The target was an HMA domain-containing protein from Pasteurellaceae.

Target sequence: MKKLIQFPVYVTLFCVMLLNPLHATENNEKHVVIQIKEMTCQLCAYLVNKALRDVKGVISTKASIKEHQVQVIAESDVDNETLKAAIYKLNYTPEIVSTEN

Starting antibody Fv, with VH and VL each numbered sequentially: VH: EVQLQQSGPELEKPGASVKISCMASGYTSTLILMNWVKQSNGKSLEWIGNILTSDDFTRYNQKFKDKATLTVDKSSSTAYMQLKSLTSEDSAVYYCAREELDEEKAEPEIYWGQGTSVTVSS VL: DIVMTQSPATLSVTPGDRVSLSCRASQSDVYLLHWYQQKSHESPRLLIKYTSSSGIPSRFSGSGSGSDFTLSINSVEPEDVGVYYCQNYYALPPTFGSGTKLEIK

The two are predicted to dock like this:
Amino acid sequence: MKKLIQFPVYVTLFCVMLLNPLHATENNEKHVVIQIKEMTCQLCAYLVNKALRDVKGVISTKASIKEHQVQVIAESDVDNETLKAAIYKLNYTPEIVSTEN
Amino acid sequence: EVQLQQSGPELEKPGASVKISCMASGYTSTLILMNWVKQSNGKSLEWIGNILTSDDFTRYNQKFKDKATLTVDKSSSTAYMQLKSLTSEDSAVYYCAREELDEEKAEPEIYWGQGTSVTVSS
Amino acid sequence: DIVMTQSPATLSVTPGDRVSLSCRASQSDVYLLHWYQQKSHESPRLLIKYTSSSGIPSRFSGSGSGSDFTLSINSVEPEDVGVYYCQNYYALPPTFGSGTKLEIK
Repeated sequence: MKKLIQFPVYVTLFCVMLLNPLHATENNEKHVVIQIKEMTCQLCAYLVNKALRDVKGVISTKASIKEHQVQVIAESDVDNETLKAAIYKLNYTPEIVSTEN
Repeated sequence: EVQLQQSGPELEKPGASVKISCMASGYTSTLILMNWVKQSNGKSLEWIGNILTSDDFTRYNQKFKDKATLTVDKSSSTAYMQLKSLTSEDSAVYYCAREELDEEKAEPEIYWGQGTSVTVSS
Repeated sequence: DIVMTQSPATLSVTPGDRVSLSCRASQSDVYLLHWYQQKSHESPRLLIKYTSSSGIPSRFSGSGSGSDFTLSINSVEPEDVGVYYCQNYYALPPTFGSGTKLEIK
């Protein structure tokens, strides 16, 4: 269990320990990198970002035309296949590069 | 300011091929997306496809996938479109449209060439 | 492909008029629409990059969403004569409308 916050006294330590179970609230995020070779223009990046941001639980997206990739921060319970499905609807071909929780 | 110069008018016979050039002047270091557009009868505009100059990735309108081939020569800052198996339906003005991409900006700068007239004899 | 329908086909106006040009998409999810101006014997010029941004010059503005879009000209000037095209920039292939010809009475 990560110790995220320490209060100045030992009583505070127990309160921080109770706050550390907020791991479900603080660590409910994942970072997904998706390769999209078709993403070659600013409109393409806009469409990818918009499609992903419409997925429930997606927090932020950052598309890169030069890398042909989008970085997604989402709630950890968002299925990567749901992210890919949103991109497939654009007639683009997503490939998951990495997922970090 | 970037300026685009397209190759001159073409008069061709049915069945021939033509290769249209679009040369940029005014050097930039931006990521370039070169689009090609057909204008028939001075009215109808149709997107043919585009090519990303960094890695030559191309996208085609399905209607033109077997008609047009897009290439770039980065050393001369020149984009090319080849049209094959010409018919009278290919008689049109063809434009290049250069998008200068900048991931730090909301909108690309877009520049158009002057157009290249292709006439296919009946 | 998304079909873009423009109306009217021709619009005759007096300088100083406020005018609106209509563009309708065949699908209701068109979010990004460009407007082009093409003057006689010239290449198209991008006028409006997004559906609802101001143009250059600023008397041009775009509005609308979904499937219905409008190009507005606050005060028409004689140099505004030309053909105006909308372009669906939302999906591939990007598609153009048939144009609205603007002319001065």

All structures here were modelled, and every effect on binding is a prediction drawn from them rather than a measurement.

## Candidate 1

The substitutions VH L101K, A106M and E107R brought a predicted loss in complex formation. In the starting design, L101 had packed against target Q42 and I65, the backbone of A106 had hydrogen-bonded to Q42, and E107 had only grazed it. The candidate had no reliable pose, so any harm from the added bulk or positive charge was conjecture. The starting design remained the parent.

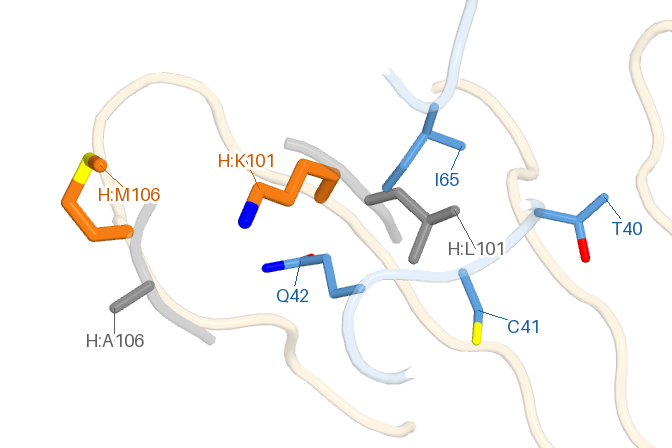
VH L101K and A106M, overlaid on the parent's pose near target T40, C41, Q42 and I65, with old side chains gray, new ones orange and target residues blue. Each close-up shows one of several predicted models, with close polar atoms joined by dashes; a bond that most other predictions lack is treated as absent in the text.

## Candidate 2

With VH D56G and VL L32F in place, the antibody was predicted to bind better. VL L32 had rested on target L43 and Y46, and the larger phenylalanine also reached L47, a plausible benefit on this hydrophobic helical face. VH 56 made no lasting contact in either form, while VH L31 picked up target K66. Neither substitution could take sole credit, and both passed into the new parent.

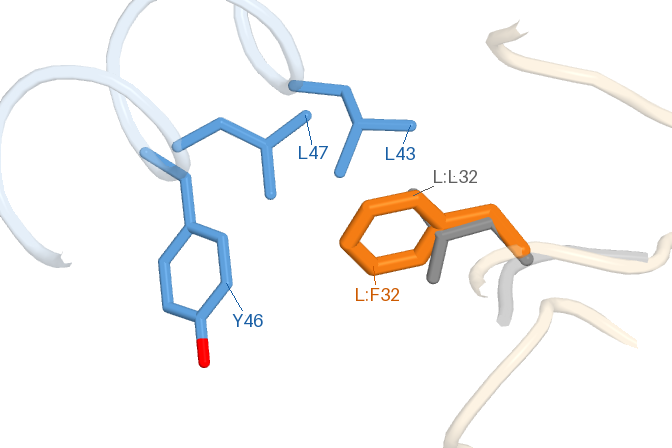
VL L32F beside target L43, Y46 and L47, with the old binder overlaid on the new pose.

## Candidate 3

After VH D55N and F57Y, predicted binding was reduced. D55 had hydrogen-bonded to target H68, and F57 had lain against K37, T40 and H68. Asparagine keeps aspartate's shape but lacks its charge, which might have weakened the pairing with histidine. No dependable pose emerged to test that idea, and the parent was kept.

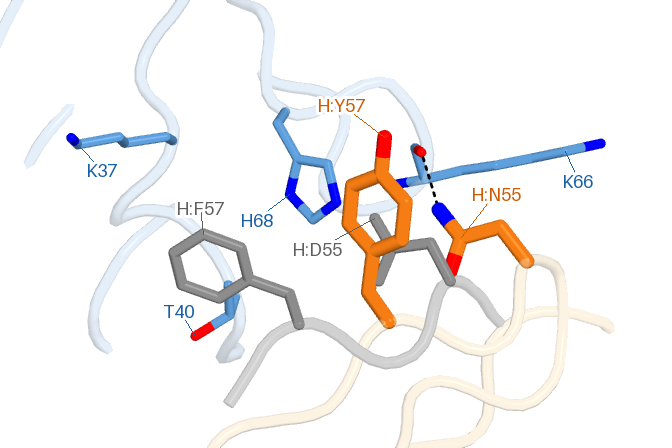
VH F57Y and D55N near target K37, T40, K66 and H68.

## Candidate 4

Between the parent and a candidate carrying VH L33D and VL Y89D, the predictions favored the parent by far. VH L33 had packed on target C41, and VL Y89 on L43. The candidate could not be placed with confidence, but burying carboxylates against nonpolar side chains is generally costly and offered a likely explanation. Both substitutions were dropped.

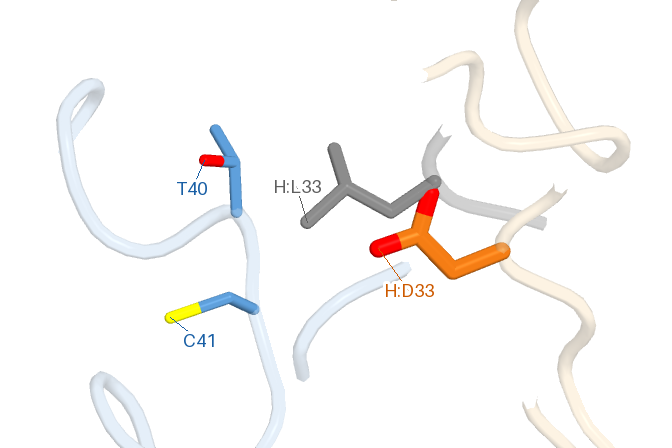
VH L33D near target T40 and C41.

## Candidate 5

For VH L33I, F57W and L101Y, the computed consequence was a large loss of binding. The parent's residues had covered target C41 (from L33), K37, T40 and H68 (from F57), and Q42 and I65 (from L101). Altered branching and two bulkier side chains may have spoiled the fit, although the uncertain pose identified no culprit. The parent stood.

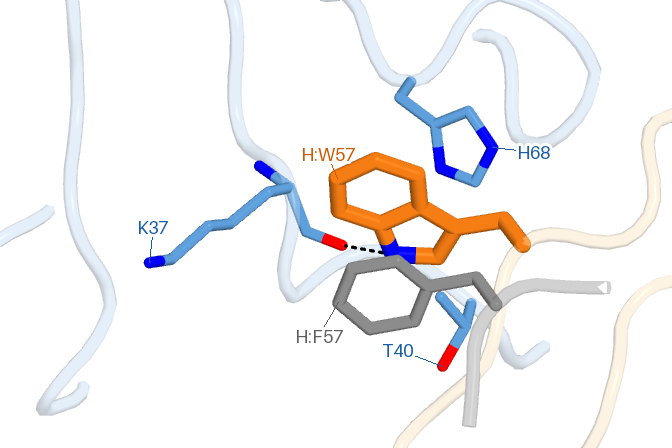
VH F57W near target K37, T40 and H68.

## Candidate 6

Carrying VH L31M and L33F, the antibody was expected to bind far worse. L31 had contacted target K66 and L33 had contacted C41, and no trustworthy pose showed what replaced these contacts. Charged, branched and aromatic replacements of L33 had now all accompanied large losses. That suggested a site fitted to leucine, though none had been tested alone. The candidate was set aside.

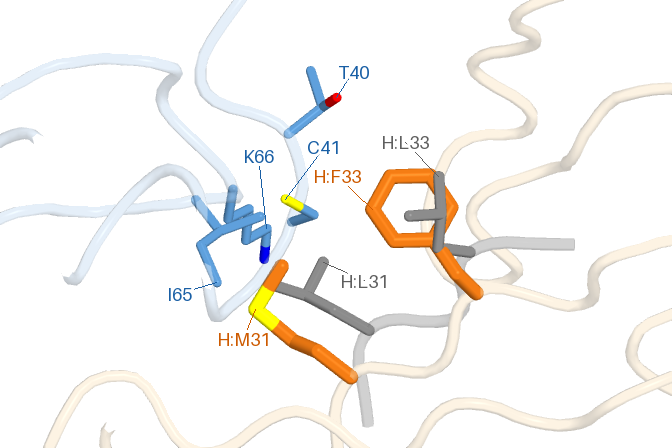
VH L33F and L31M near target T40, C41, I65 and K66.

## Candidate 7

Modelled binding after VH E103Y with VL Y31W and Y50F was sharply reduced. E103 had hydrogen-bonded to the backbone of target I65, whereas VL Y31 and Y50 had merely brushed target K50 and Y46, respectively. Losing the glutamate's bond was one possible cause and crowding by tryptophan another, but no convincing pose distinguished them. The parent was retained.

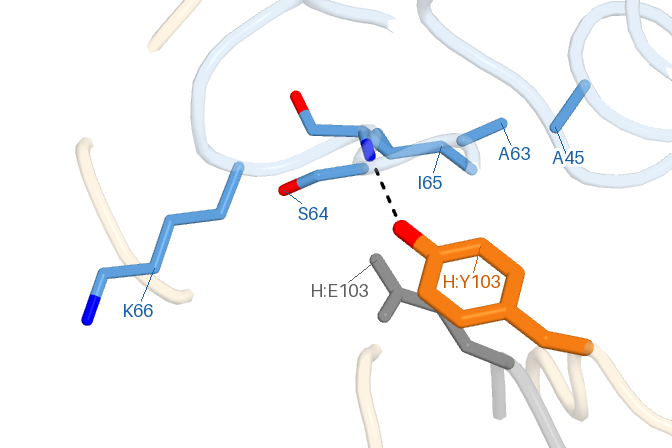
VH E103Y near target A45, A63, S64, I65 and K66.

## Candidate 8

Of the parent and the candidate with VH L31F and VL F32Y, neither was clearly the better predicted binder. VH F31 kept leucine's contact with target K66 and added I65. VL Y32 covered the same L43, Y46 and L47 as phenylalanine, and VL Y90 gained target L90. Both rings appeared to be tolerated, yet the extra contacts brought no evident advantage, so the parent stayed.

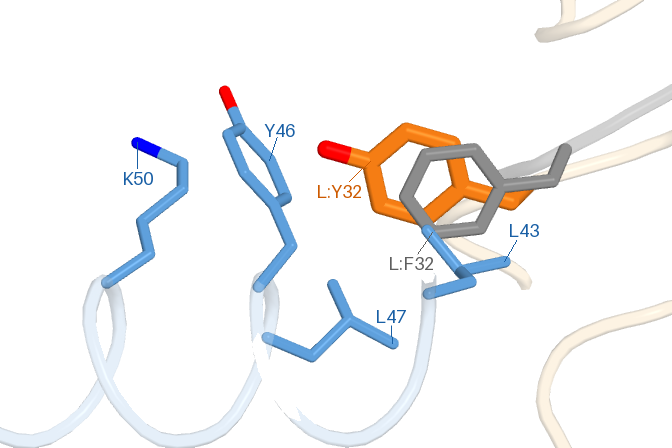
VL F32Y beside target L43, Y46, L47 and K50.

## Candidate 9

VL Y31M and F32L made essentially no difference to predicted complex formation. Returning to leucine at 32 gave up target Y46 and L47 and kept only L43. Meanwhile, M31 packed on L47, where tyrosine had only skimmed target K50. The flexible, nonpolar methionine may have compensated for the missing ring, or the ring may have mattered less than it first seemed. Neither substitution was kept.

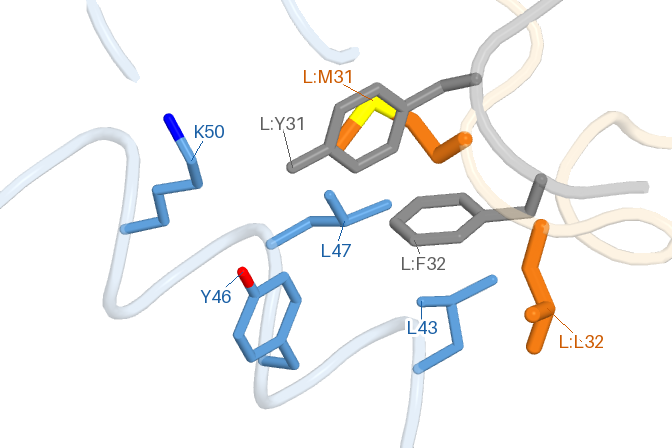
VL F32L and Y31M beside target L43, Y46, L47 and K50.

## Candidate 10

With VH P108I and VL Y90W, the antibody was predicted to bind much more weakly. VH P108 had packed against target Q42, and VL Y90 had lightly touched L43 and L47. Proline restricts the backbone, so removing it might have loosened CDR-H3, while tryptophan might have been too large for its site. The pose was too uncertain to decide, and the parent remained.

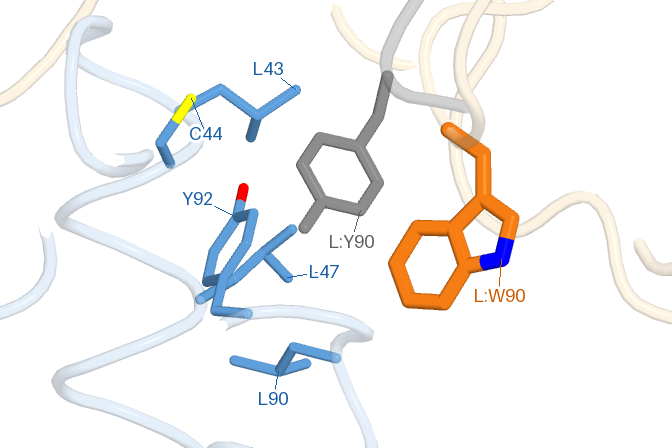
VL Y90W, overlaid on the parent's pose near target L43, C44, L47, L90 and Y92.

## Candidate 11

Following VH P108I with VL Y31M and F32H, computed binding fell steeply. The candidate, which had no reliable pose, replaced the proline on target Q42, the tyrosine near K50 and the phenylalanine on L43, Y46 and L47. Y31M had been tolerated in candidate 9, so suspicion fell on P108I, shared with candidate 10, and on placing a polar histidine against a hydrophobic surface. Nothing was carried forward.

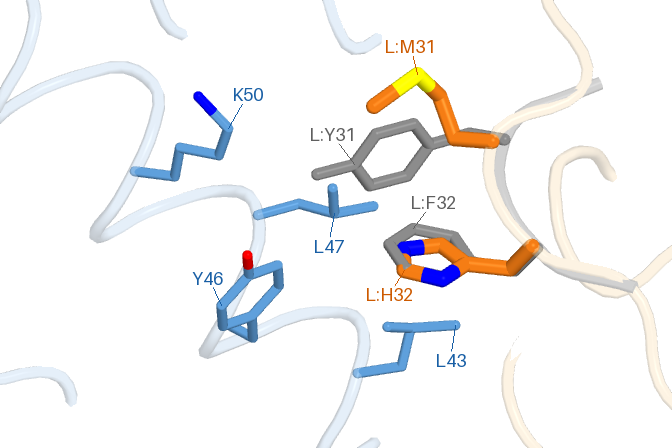
VL F32H and Y31M, overlaid on the parent's pose near target L43, Y46, L47 and K50.

## Candidate 12

Set against the parent, the candidate with VH L101I and VL Y89H was predicted to bind about equally well. Isoleucine preserved leucine's packing on target Q42 and I65, histidine preserved tyrosine's on L43, and VH L33 additionally reached T40. A similarly sized aliphatic residue at VH 101 and a smaller ring at VL 89 apparently sufficed. The parent was unchanged.

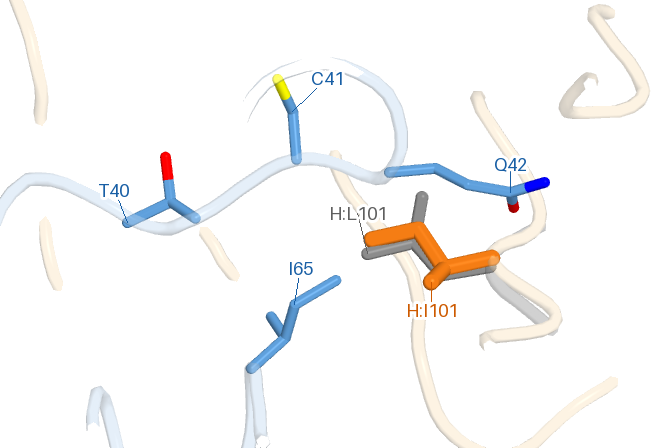
VH L101I near target T40, C41, Q42 and I65.

## Candidate 13

VH F57Y and L101Q, together with VL Y90F, produced a predicted gain in complex formation. VH Y57 added target E38 to its contacts with K37, T40 and H68. Q101 still packed on I65, reached C41 and hydrogen-bonded to the backbone of Q42, which leucine's side chain could not do. VL F90 settled against target C44, L47, L90 and Y92, where tyrosine had only grazed L43 and L47. Shedding the hydroxyl may have let the ring enter this largely nonpolar patch.

VH L33 also gained T40, and VL Y89 gained C41. All three substitutions entered the new parent and shared the credit. The presence of F57Y here made D55N the likelier liability in candidate 3.

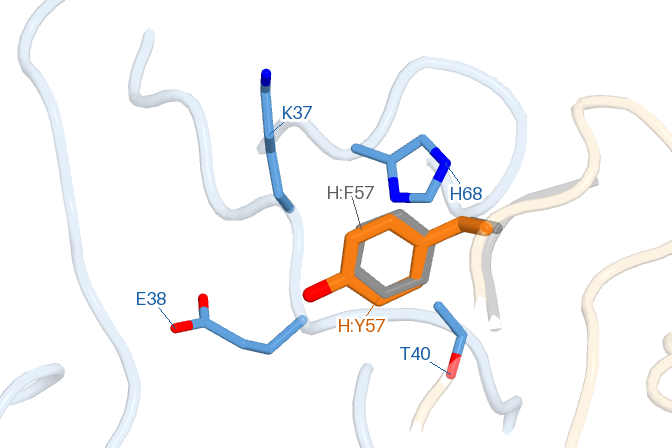
VH F57Y beside target K37, E38, T40 and H68.

## Candidate 14

Once VH R59P, VH D102Y and VL F32S were introduced, the antibody was expected to bind far worse. R59 had packed on target E38, the backbone of D102 had bonded to Q42, and F32 had covered L43, Y46 and L47. Proline could have distorted the VH backbone, and serine offers little hydrophobic surface, but no credible pose supported either explanation. The parent was kept.

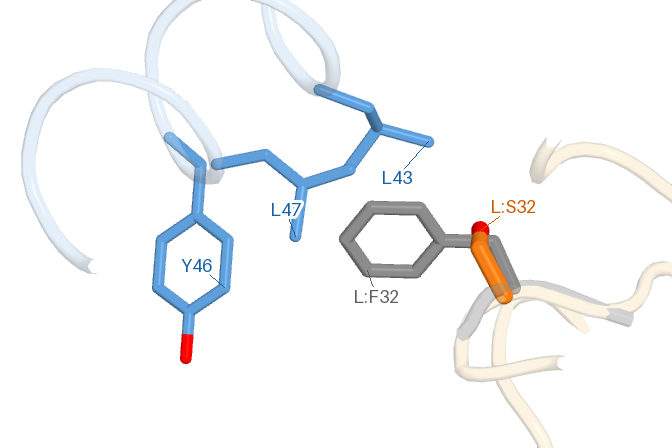
VL F32S, overlaid on the parent's pose near target L43, Y46 and L47.

## Candidate 15

Predicted binding after VH Y57P, VH D102E and VL F90L was reduced. VH P57 held only target T40, losing K37, E38 and H68. Leucine at VL 90 touched L43 and L47 but no longer reached target C44, L90 or Y92. Contacts of VH L33 with T40, VL Y31 with L47 and VL Y89 with C41 also disappeared. Because E102 kept the backbone bond to Q42, the two lost aromatic rings seemed the likelier cause. The candidate was discarded.

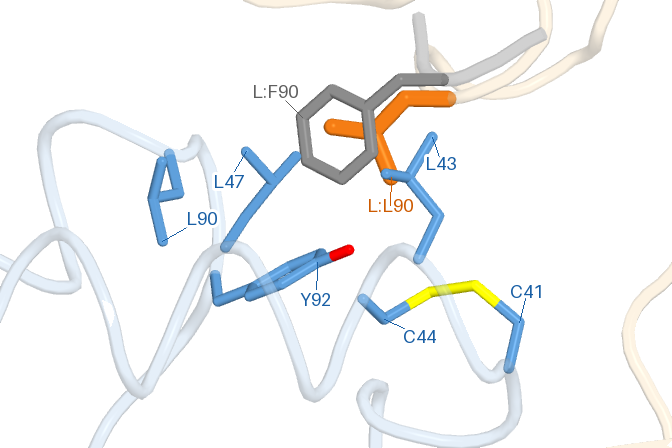
VL F90L near target C41, L43, C44, L47, L90 and Y92.

## Candidate 16

Of the parent and the candidate with VH A106L and I110V, the better predicted binder was the candidate. In this parent, A106 had scarcely touched target Q42 and L43. Leucine packed on L43 and Y46, and its backbone hydrogen-bonded to Q42. VH Q101 gained a bond to the backbone of T40, while VH E107 gained a backbone bond to Q42 and packing on L43.

Position 110 had no persistent target contact either way. The longer side chain at 106 therefore plausibly seated the loop more closely, although an indirect effect of valine remained possible. This candidate became the parent.

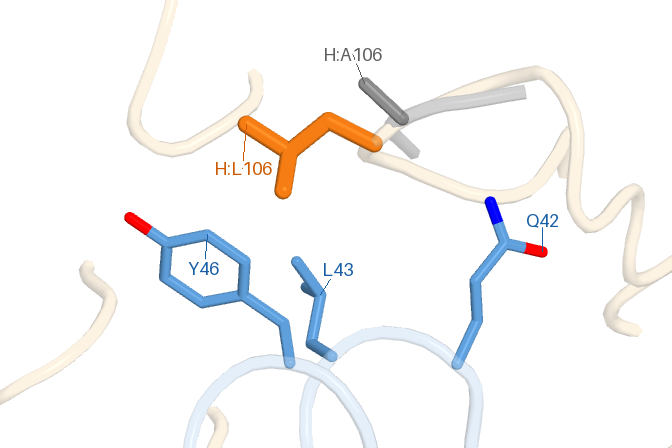
VH A106L beside target Q42, L43 and Y46.

## Candidate 17

VH Q101S and VL F32W led to a large predicted loss in complex formation. Q101 had bonded to the backbone of target T40 and Q42 while packing on C41 and Q42, and F32 had lain across L43, Y46 and L47. Serine was probably too short to replace glutamine, and tryptophan possibly too bulky, but the pose was unresolved. The parent stood.

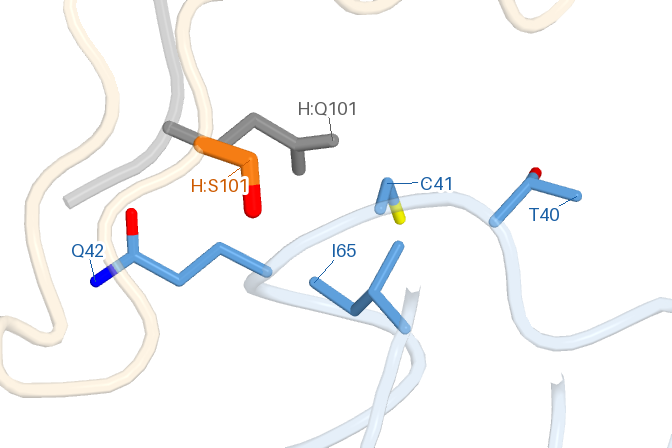
VH Q101S near target T40, C41, Q42 and I65.

## The final design and the target's preferences

Candidate 16 was the best overall, carrying VH D56G, F57Y, L101Q, A106L and I110V with VL L32F and Y90F. It was predicted to bind far better than the starting design, with moderate confidence in the modelled interface.

Final sequence: VH: EVQLQQSGPELEKPGASVKISCMASGYTSTLILMNWVKQSNGKSLEWIGNILTSDGYTRYNQKFKDKATLTVDKSSSTAYMQLKSLTSEDSAVYYCAREEQDEEKLEPEVYWGQGTSVTVSS VL: DIVMTQSPATLSVTPGDRVSLSCRASQSDVYFLHWYQQKSHESPRLLIKYTSSSGIPSRFSGSGSGSDFTLSINSVEPEDVGVYYCQNYFALPPTFGSGTKLEIK

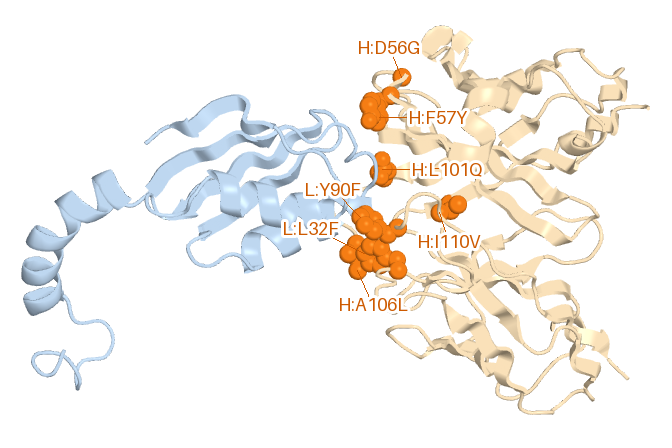
The final complex, with the target pale blue, the binder pale orange and side chains that differ from the start as orange spheres.

The predictions favored hydrophobic cover for the target's helical surface. VL F32 and VH L106 shared L43 and Y46, while VL F90 reached C44, L47, L90 and Y92, with VL Y31 and Y89 alongside. Tyrosine also appeared acceptable at VL 32, as did histidine at VL 89.

Around target T40 to Q42, they favored polar contacts within close packing. VH Q101 bonded to the target backbone, VH L33 covered T40 and C41, and the backbone of VH 102 and 105 to 107 engaged Q42, with VH P108 against it. Toward target K37, E38 and H68, they favored an aromatic ring at VH 57, flanked by D55 and R59.

The predictions disfavored candidates that replaced VH L33 or P108, introduced tryptophan or proline at the interface, put aspartate against nonpolar residues, or placed serine or histidine at VL 32. Since substitutions always came in groups, these preferences remained inferences about the individual positions.